# Minibinder variants against a clostridial DUF370 domain-containing protein

Target sequence: MFLHLGDGYMIPSKEVVLIGDLESTTSSEITEEFLEISDEEGFIVDYSGGNPRSFVLTGETIYLSMISSKTLGSRVDKFTEENGGY

Starting binder, 93 residues: NKEEEKLKKEVKKLAKENIKKIEELEKLAEEIEKKAKGRRRREIRALKRELKVLKLAFMQVVEGPAEYVNWRAVRRYARRIVPRLAREVLRLQ

Structure prediction before any mutation:
Amino acid sequence: MFLHLGDGYMIPSKEVVLIGDLESTTSSEITEEFLEISDEEGFIVDYSGGNPRSFVLTGETIYLSMISSKTLGSRVDKFTEENGGY
Amino acid sequence: NKEEEKLKKEVKKLAKENIKKIEELEKLAEEIEKKAKGRRRREIRALKRELKVLKLAFMQVVEGPAEYVNWRAVRRYARRIVPRLAREVLRLQ
Repeated sequence: MFLHLGDGYMIPSKEVVLIGDLESTTSSEITEEFLEISDEEGFIVDYSGGNPRSFVLTGETIYLSMISSKTLGSRVDKFTEENGGY
Repeated sequence: NKEEEKLKKEVKKLAKENIKKIEELEKLAEEIEKKAKGRRRREIRALKRELKVLKLAFMQVVEGPAEYVNWRAVRRYARRIVPRLAREVLRLQ
């Protein structure tokens, strides 16, 4: 199962650890420091075109997406709930 | 559902415990760095950065405004990665 991050980019849904919001908490010290250090270490892949609304943490990579965290969360929850109906 | 809420509480507790372990490892790594030279110094500096990223990731689980969390993945992450980093720091001691 894959999670669409926009612009045709997809990642395996099972690799998702968490999905965070960047729209309402962009000034959060924890989130800002996390992303800044992760970017310095080369862990960020930006699929948002420079206008991120959400970030997706996986085991080794943090993806930035233009799609809202609520929409991405709904997509992942739908896969989990439907289990075999997908 | 209630199974998921129980898992959430357990994993948040595990994340908080691992934040404290990581802070202890950061202190040890800092002491090692003061004495280290060459490759050993580069290695412990890299481990310090990995520890900080990992600590901040756990803080996202505990305190961040996460829309979605795979609690089983966080638990697996904590159980595999933190002990590995601890062994690597101790190896450089």

The site had two parts. The binder's second helix lay against a helical target surface containing Ile30, Glu33, Phe34, Ile37 and Glu41, while a short binder strand paired with the target strand at Val17 and Ile19. All structures and outcomes here were computed, not measured experimentally.

Each round modified the baseline, meaning the best design so far.

## Round 1: Glu67Asp and Asn70Asp

The Glu67Asp/Asn70Asp variant was compared with the starting baseline, and its predicted binding was equivalent. Both strand positions kept their backbone hydrogen bonds, to target Ile19 and Val17 respectively, and Asp67 added a hydrogen bond to target Ser69. Pairing through the backbone probably made these side chains easy to exchange. Neither mutation was kept.

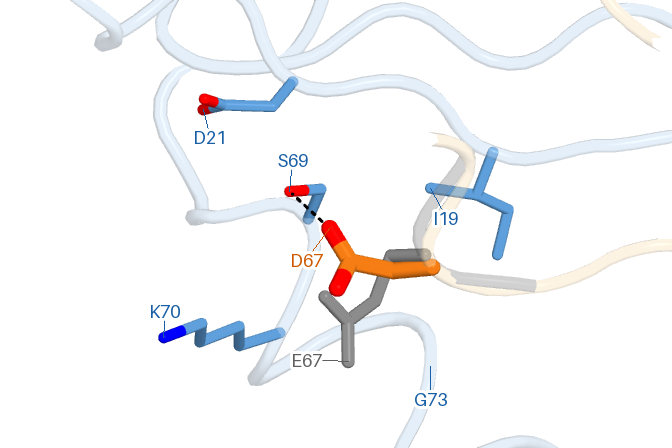
Glu67Asp beside target Ile19, Ser69 and Lys70, with the old side chain gray, the new one orange and target residues blue. Each close-up shows one of several predicted models, with close polar atoms joined by dashes; a bond that most other predictions lack is treated as absent in the text.

## Round 2: Gln60Ile

Gln60Ile made the binder's predicted binding far better. On the second helix, glutamine had hydrogen-bonded to target Thr31 and rested against Phe34. Isoleucine gave up that bond but nestled among target Leu18, Ile30 and Phe34, and binder Ala66 also reached Leu18. This hydrophobic patch apparently suited a hydrocarbon side chain much better than an amide, which is costly to remove from water. The variant became the baseline.

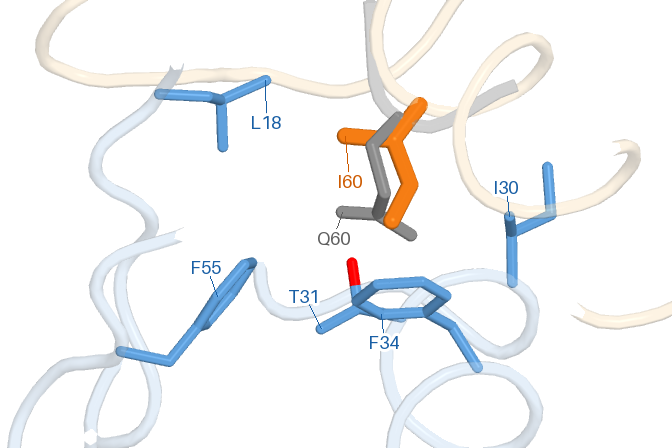
Gln60Ile with target Leu18, Ile30, Thr31 and Phe34.

## Round 3: Tyr68Val

The Tyr68Val variant was predicted to bind the target worse. Tyrosine had lain against target Val16, Ile19 and Val76 while its backbone bonded to Ile19. Valine touched only target Leu18, the backbone bond disappeared, and neighboring binder residues 67, 69 and 70 lost packing. The large ring therefore seemed to help seat the whole strand. Tyr68 stayed.

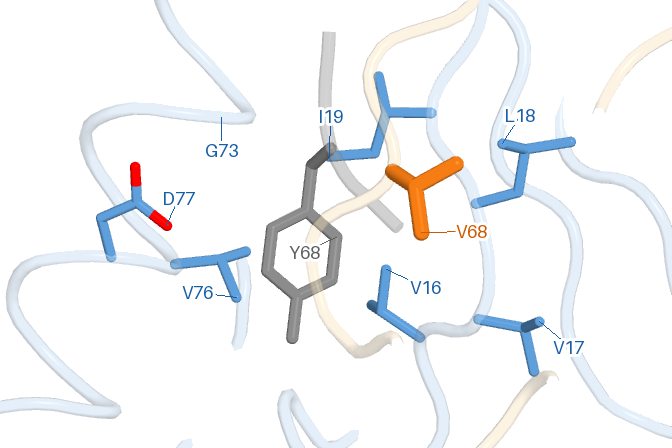
Tyr68Val with target Val16, Leu18, Ile19 and Val76.

## Round 4: Glu67Arg

Set against the baseline, Glu67Arg was judged equivalent in modelled binding. Like glutamate, arginine bonded through its backbone to target Ile19 and leaned on Ser69 and Lys70. Since reversing the charge beside that lysine made little difference, electrostatics probably counted for little here. The baseline was unchanged.

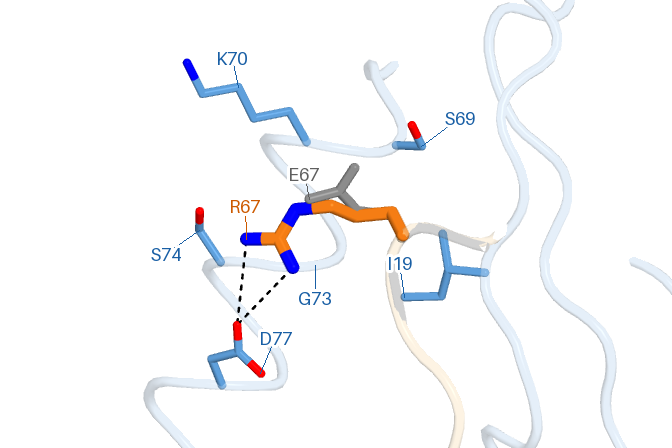
Glu67Arg near target Ile19, Ser69, Lys70 and Asp77.

## Round 5: Glu67Ala

Glu67Ala left the expected binding about the same. Alanine no longer reached target Lys70, but it retained the Ser69 contact and the backbone bond to Ile19, suggesting that most of the glutamate side chain was dispensable. The mutation was not carried forward.

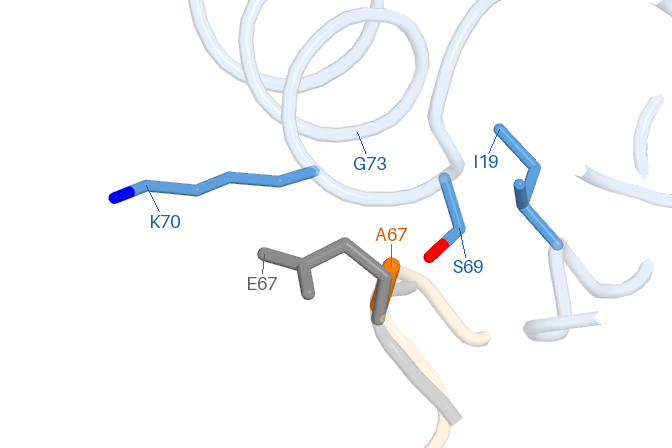
Glu67Ala beside target Ile19, Ser69 and Lys70.

## Round 6: Ala46Ile

The Ala46Ile variant was computed to bind about as well as the baseline. Neither residue at this second-helix position made lasting contact with the target, so the extra hydrophobic bulk presumably had nothing to engage. Ala46 remained.

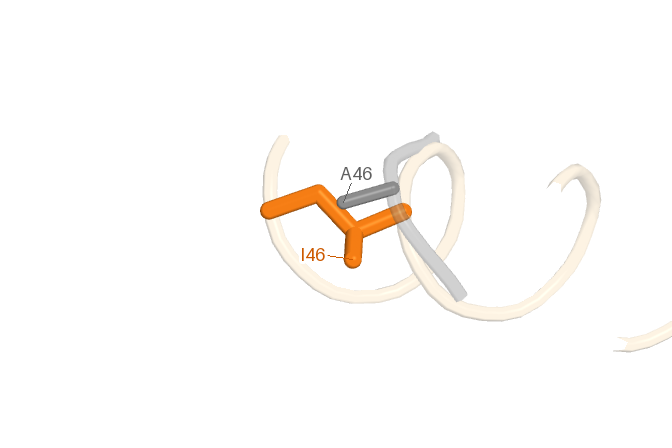
Ala46Ile, with no target residue near enough to be drawn.

## Round 7: Glu67Val

The Glu67Val variant was assessed against the baseline, and its predicted binding was comparable. Valine traded glutamate's contact with target Lys70 for packing against Ile19, preserving the Ser69 contact and the backbone bond. Although β-branched residues generally suit strands, this one brought no evident advantage and was not kept.

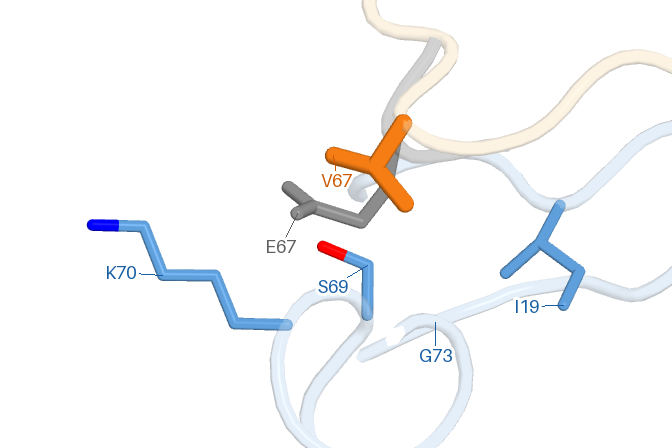
Glu67Val with target Ile19, Ser69 and Lys70.

## Round 8: Leu56Trp

Leu56Trp made the modelled binding far worse. Leucine, on the second helix, had sat against target Glu33 and Phe34. Tryptophan reached Ile30 and Ile37 as well, and binder Glu63 settled against target Ile30, but binder Val53 lost target Phe34. Despite its wider reach, the bulky indole may have disturbed the fit between the helices. Leu56 was retained.

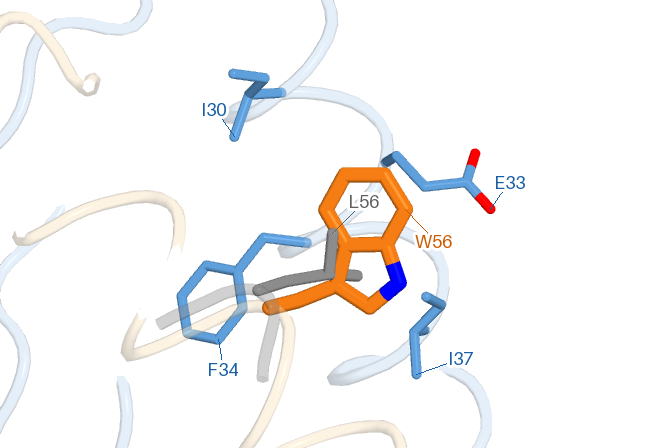
Leu56Trp against target Ile30, Glu33, Phe34 and Ile37.

## Round 9: Leu56Ile

The Leu56Ile variant was predicted to bind far worse. Isoleucine kept target Phe34 but lost Glu33, and binder Ala57 also came away from Phe34. Elsewhere, binder Tyr68 gained target Asp77. Because leucine and isoleucine are the same size, shape was the likely cause: branching next to the backbone changes how a side chain projects from a helix. The mutation was dropped.

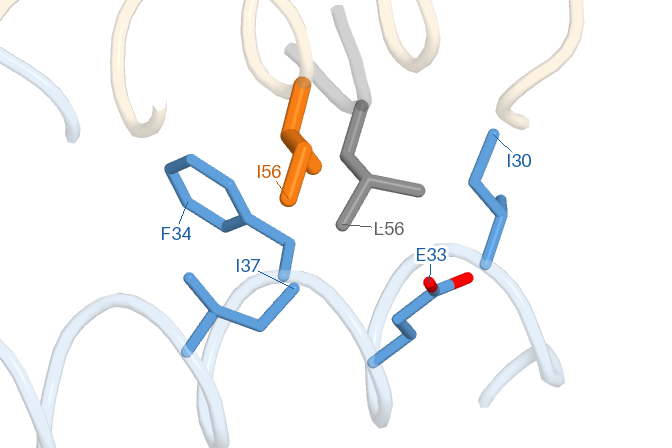
Leu56Ile against target Ile30, Glu33, Phe34 and Ile37.

## Round 10: Ile60Leu

Compared with the baseline, Ile60Leu was judged equivalent in computed binding. Leucine held on to target Ile30 and Phe34 and exchanged Leu18 for Thr31 and Phe55, while binder Tyr77 picked up target Val17. Unlike position 56, this position seemed to accept either aliphatic shape. Ile60 stayed.

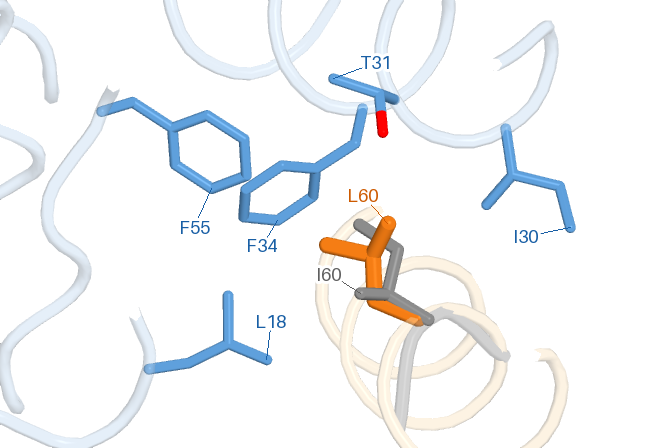
Ile60Leu among target Leu18, Ile30, Thr31, Phe34 and Phe55.

## Round 11: Leu56Gly and Glu63Met

Together, Leu56Gly and Glu63Met made predicted binding worse. Glycine lost leucine's packing against target Glu33 and Phe34 and only grazed Ile30 and Phe34. Binder residue 63 merely brushed target Ile30 before and after. Removing leucine was the plausible cause, especially as glycine also destabilizes helices, but the two effects were not separated. Neither mutation was kept.

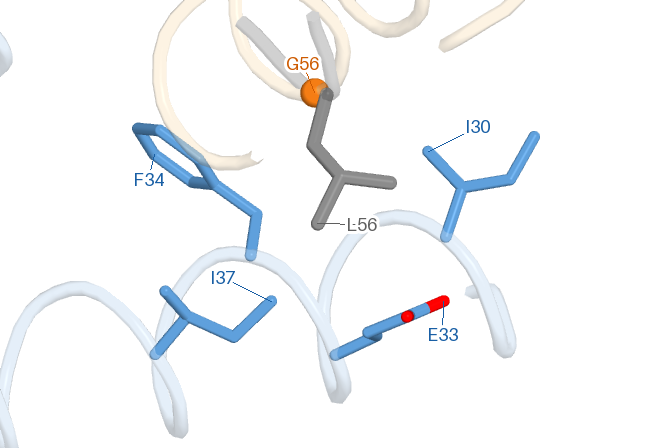
Leu56Gly with target Ile30, Glu33, Phe34 and Ile37.

## Round 12: Arg49Gly

The Arg49Gly variant was expected to bind the target better. Arginine had formed a salt bridge with target Glu41, which glycine scarcely reached. Farther along the second helix, however, Val53 gained target Ser38 and Glu41, and Leu56 gained target Ile37. Removing the long side chain may have let the helices settle together, outweighing an ion pair that had to compete with water. This variant became the baseline.

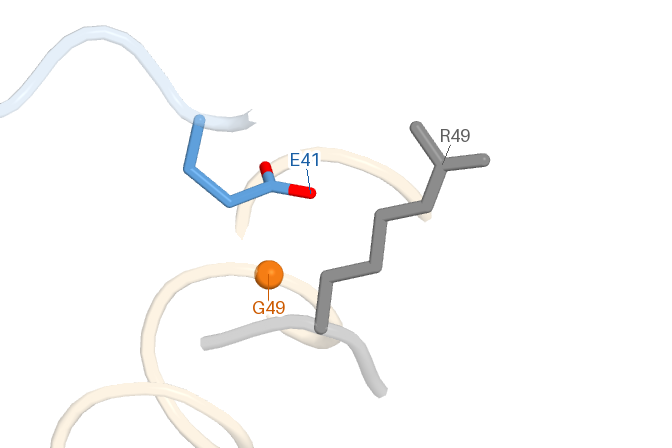
Arg49Gly opposite target Glu41.

## Round 13: Leu54Arg and Pro65Leu

The Leu54Arg/Pro65Leu variant was weighed against the new baseline, and its predicted binding was better. Leu54 had lacked a steady partner, whereas arginine lightly touched target Phe43, Leu57, Gly59 and Glu60. In the binder loop, Pro65 had only skimmed target Ser28, while leucine packed against Ser28 and Ile30.

Binder Ala73 and Val74 also gained target Val17, and Tyr68 gained target Asp77, although some packing against target Leu18 and Ile37 was lost. Hydrophobic coverage of Ile30 or a positive charge near target Glu60 could have helped, but neither mutation was tested alone. Both entered the baseline.

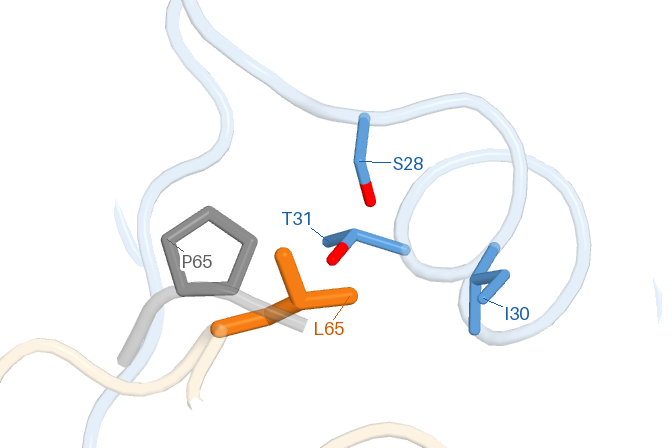
Pro65Leu beside target Ser28, Ile30 and Thr31.

## Round 14: Glu50Lys and Val74Ser

Glu50Lys with Val74Ser made the computed binding worse. Binder residue 50 lay against target Phe43 with either charge. On the third helix, serine replaced valine's packing against target Val17 with a hydrogen bond to its backbone. Binder Asn70 gained contacts with target Val16 and Val17, but Val53 lost target Glu41 and Tyr77 lost target Leu57. Either the charge reversal or the lost nonpolar packing might have been responsible. Both mutations were dropped.

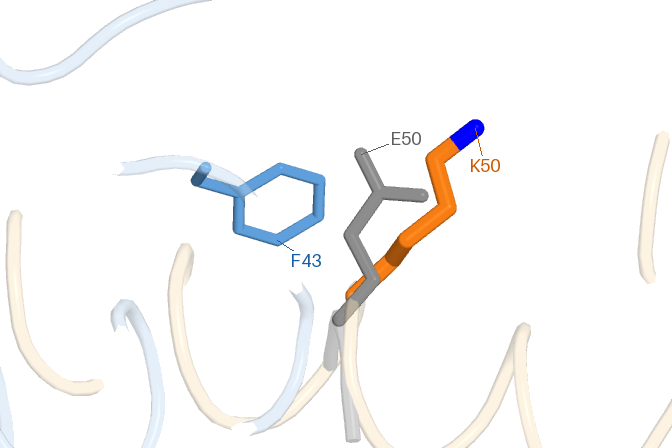
Glu50Lys next to target Phe43.

## Round 15: Lys52Asn

The Lys52Asn variant was predicted to bind about as well as the baseline. Asparagine kept lysine's contact with target Ile37 but lost the salt bridge to Glu33. New contacts may have compensated: binder Arg54 hydrogen-bonded to the backbone of target Glu60, binder Arg84 formed a salt bridge with that glutamate, and Leu56 regained target Ile37. Lys52 remained.

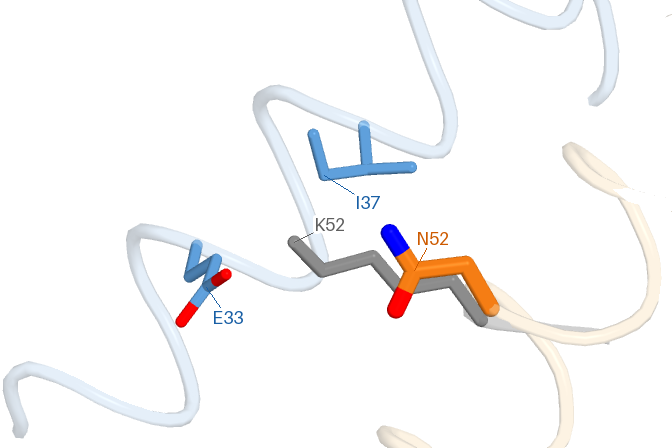
Lys52Asn with target Glu33 and Ile37.

## Round 16: Val53Leu

When Val53Leu was compared with the baseline, its modelled binding was equivalent. Both side chains touched target Phe34, Ile37, Ser38, Glu41 and Phe43. There appeared to be room for an extra carbon, but it reached no new partner. Val53 stayed.

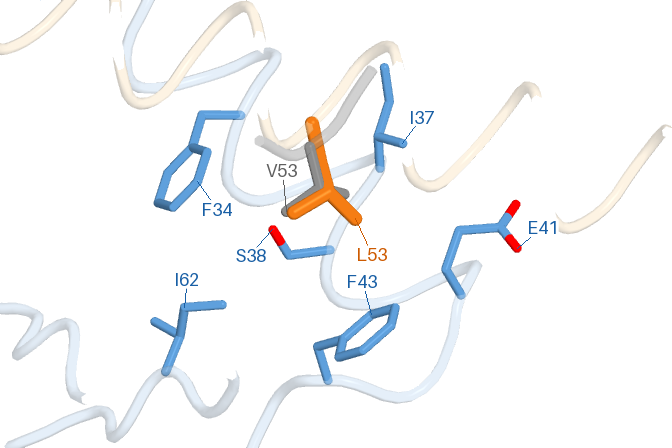
Val53Leu among target Phe34, Ile37, Ser38, Glu41 and Phe43.

## Round 17: Tyr68Trp

Tyr68Trp made no clear difference to predicted binding. Tryptophan preserved tyrosine's packing against target Val16, Ile19, Gly73 and Val76, along with the backbone bond to Ile19. It hydrogen-bonded to target Asp77, which tyrosine had simply rested against, and binder Leu56 regained target Ile37. Either aromatic ring seemed able to cover this surface. The baseline kept Tyr68.

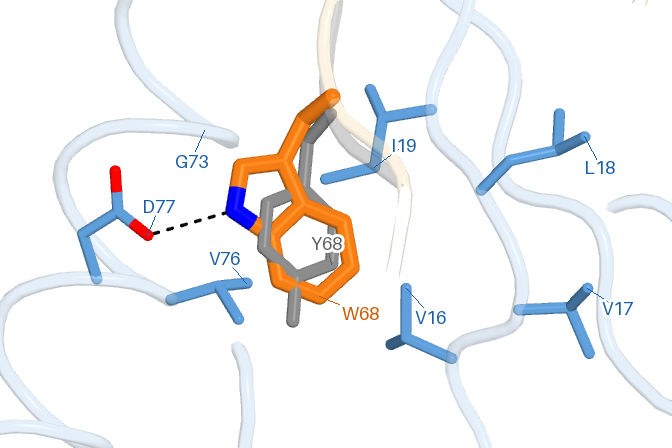
Tyr68Trp with target Val16, Ile19, Val76 and Asp77.

## Final design

The best design carried Arg49Gly, Leu54Arg, Gln60Ile and Pro65Leu, and was predicted to bind far better than the start, with a confidently modelled interface.

Final sequence: NKEEEKLKKEVKKLAKENIKKIEELEKLAEEIEKKAKGRRRREIRALKGELKVRKLAFMIVVEGLAEYVNWRAVRRYARRIVPRLAREVLRLQ

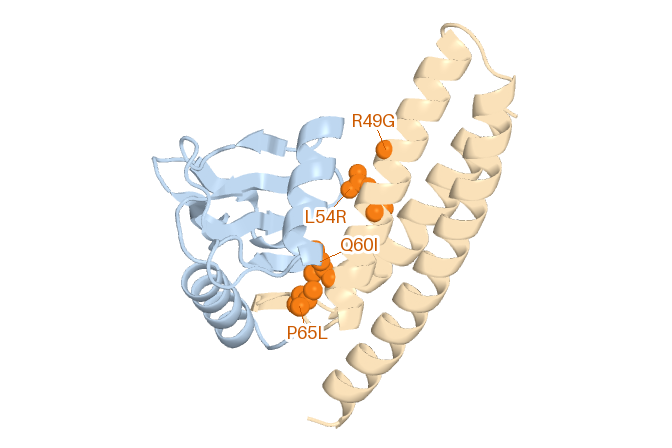
The final complex, with the target pale blue, the binder pale orange and the side chains that differ from the start as orange spheres.

## What the target wanted from a binder

The predictions favored a well-fitted hydrophobic helix face around target Phe34, with isoleucine or leucine at binder position 60, leucine specifically at 56, and valine or leucine at 53. They preferred glycine to arginine at 49, and favored Arg54 and Leu65 as a pair. Along target Val17 and Ile19, they favored backbone pairing supported by a large aromatic residue at binder position 68. Position 67 tolerated acidic, basic and small nonpolar side chains, and the salt bridges to target Glu33 and Glu41 appeared dispensable.

The binder choices to avoid, according to the predictions, were polar glutamine at 60, valine in place of the ring at 68, bulky tryptophan or β-branched isoleucine at 56, and the combinations Leu56Gly/Glu63Met and Glu50Lys/Val74Ser.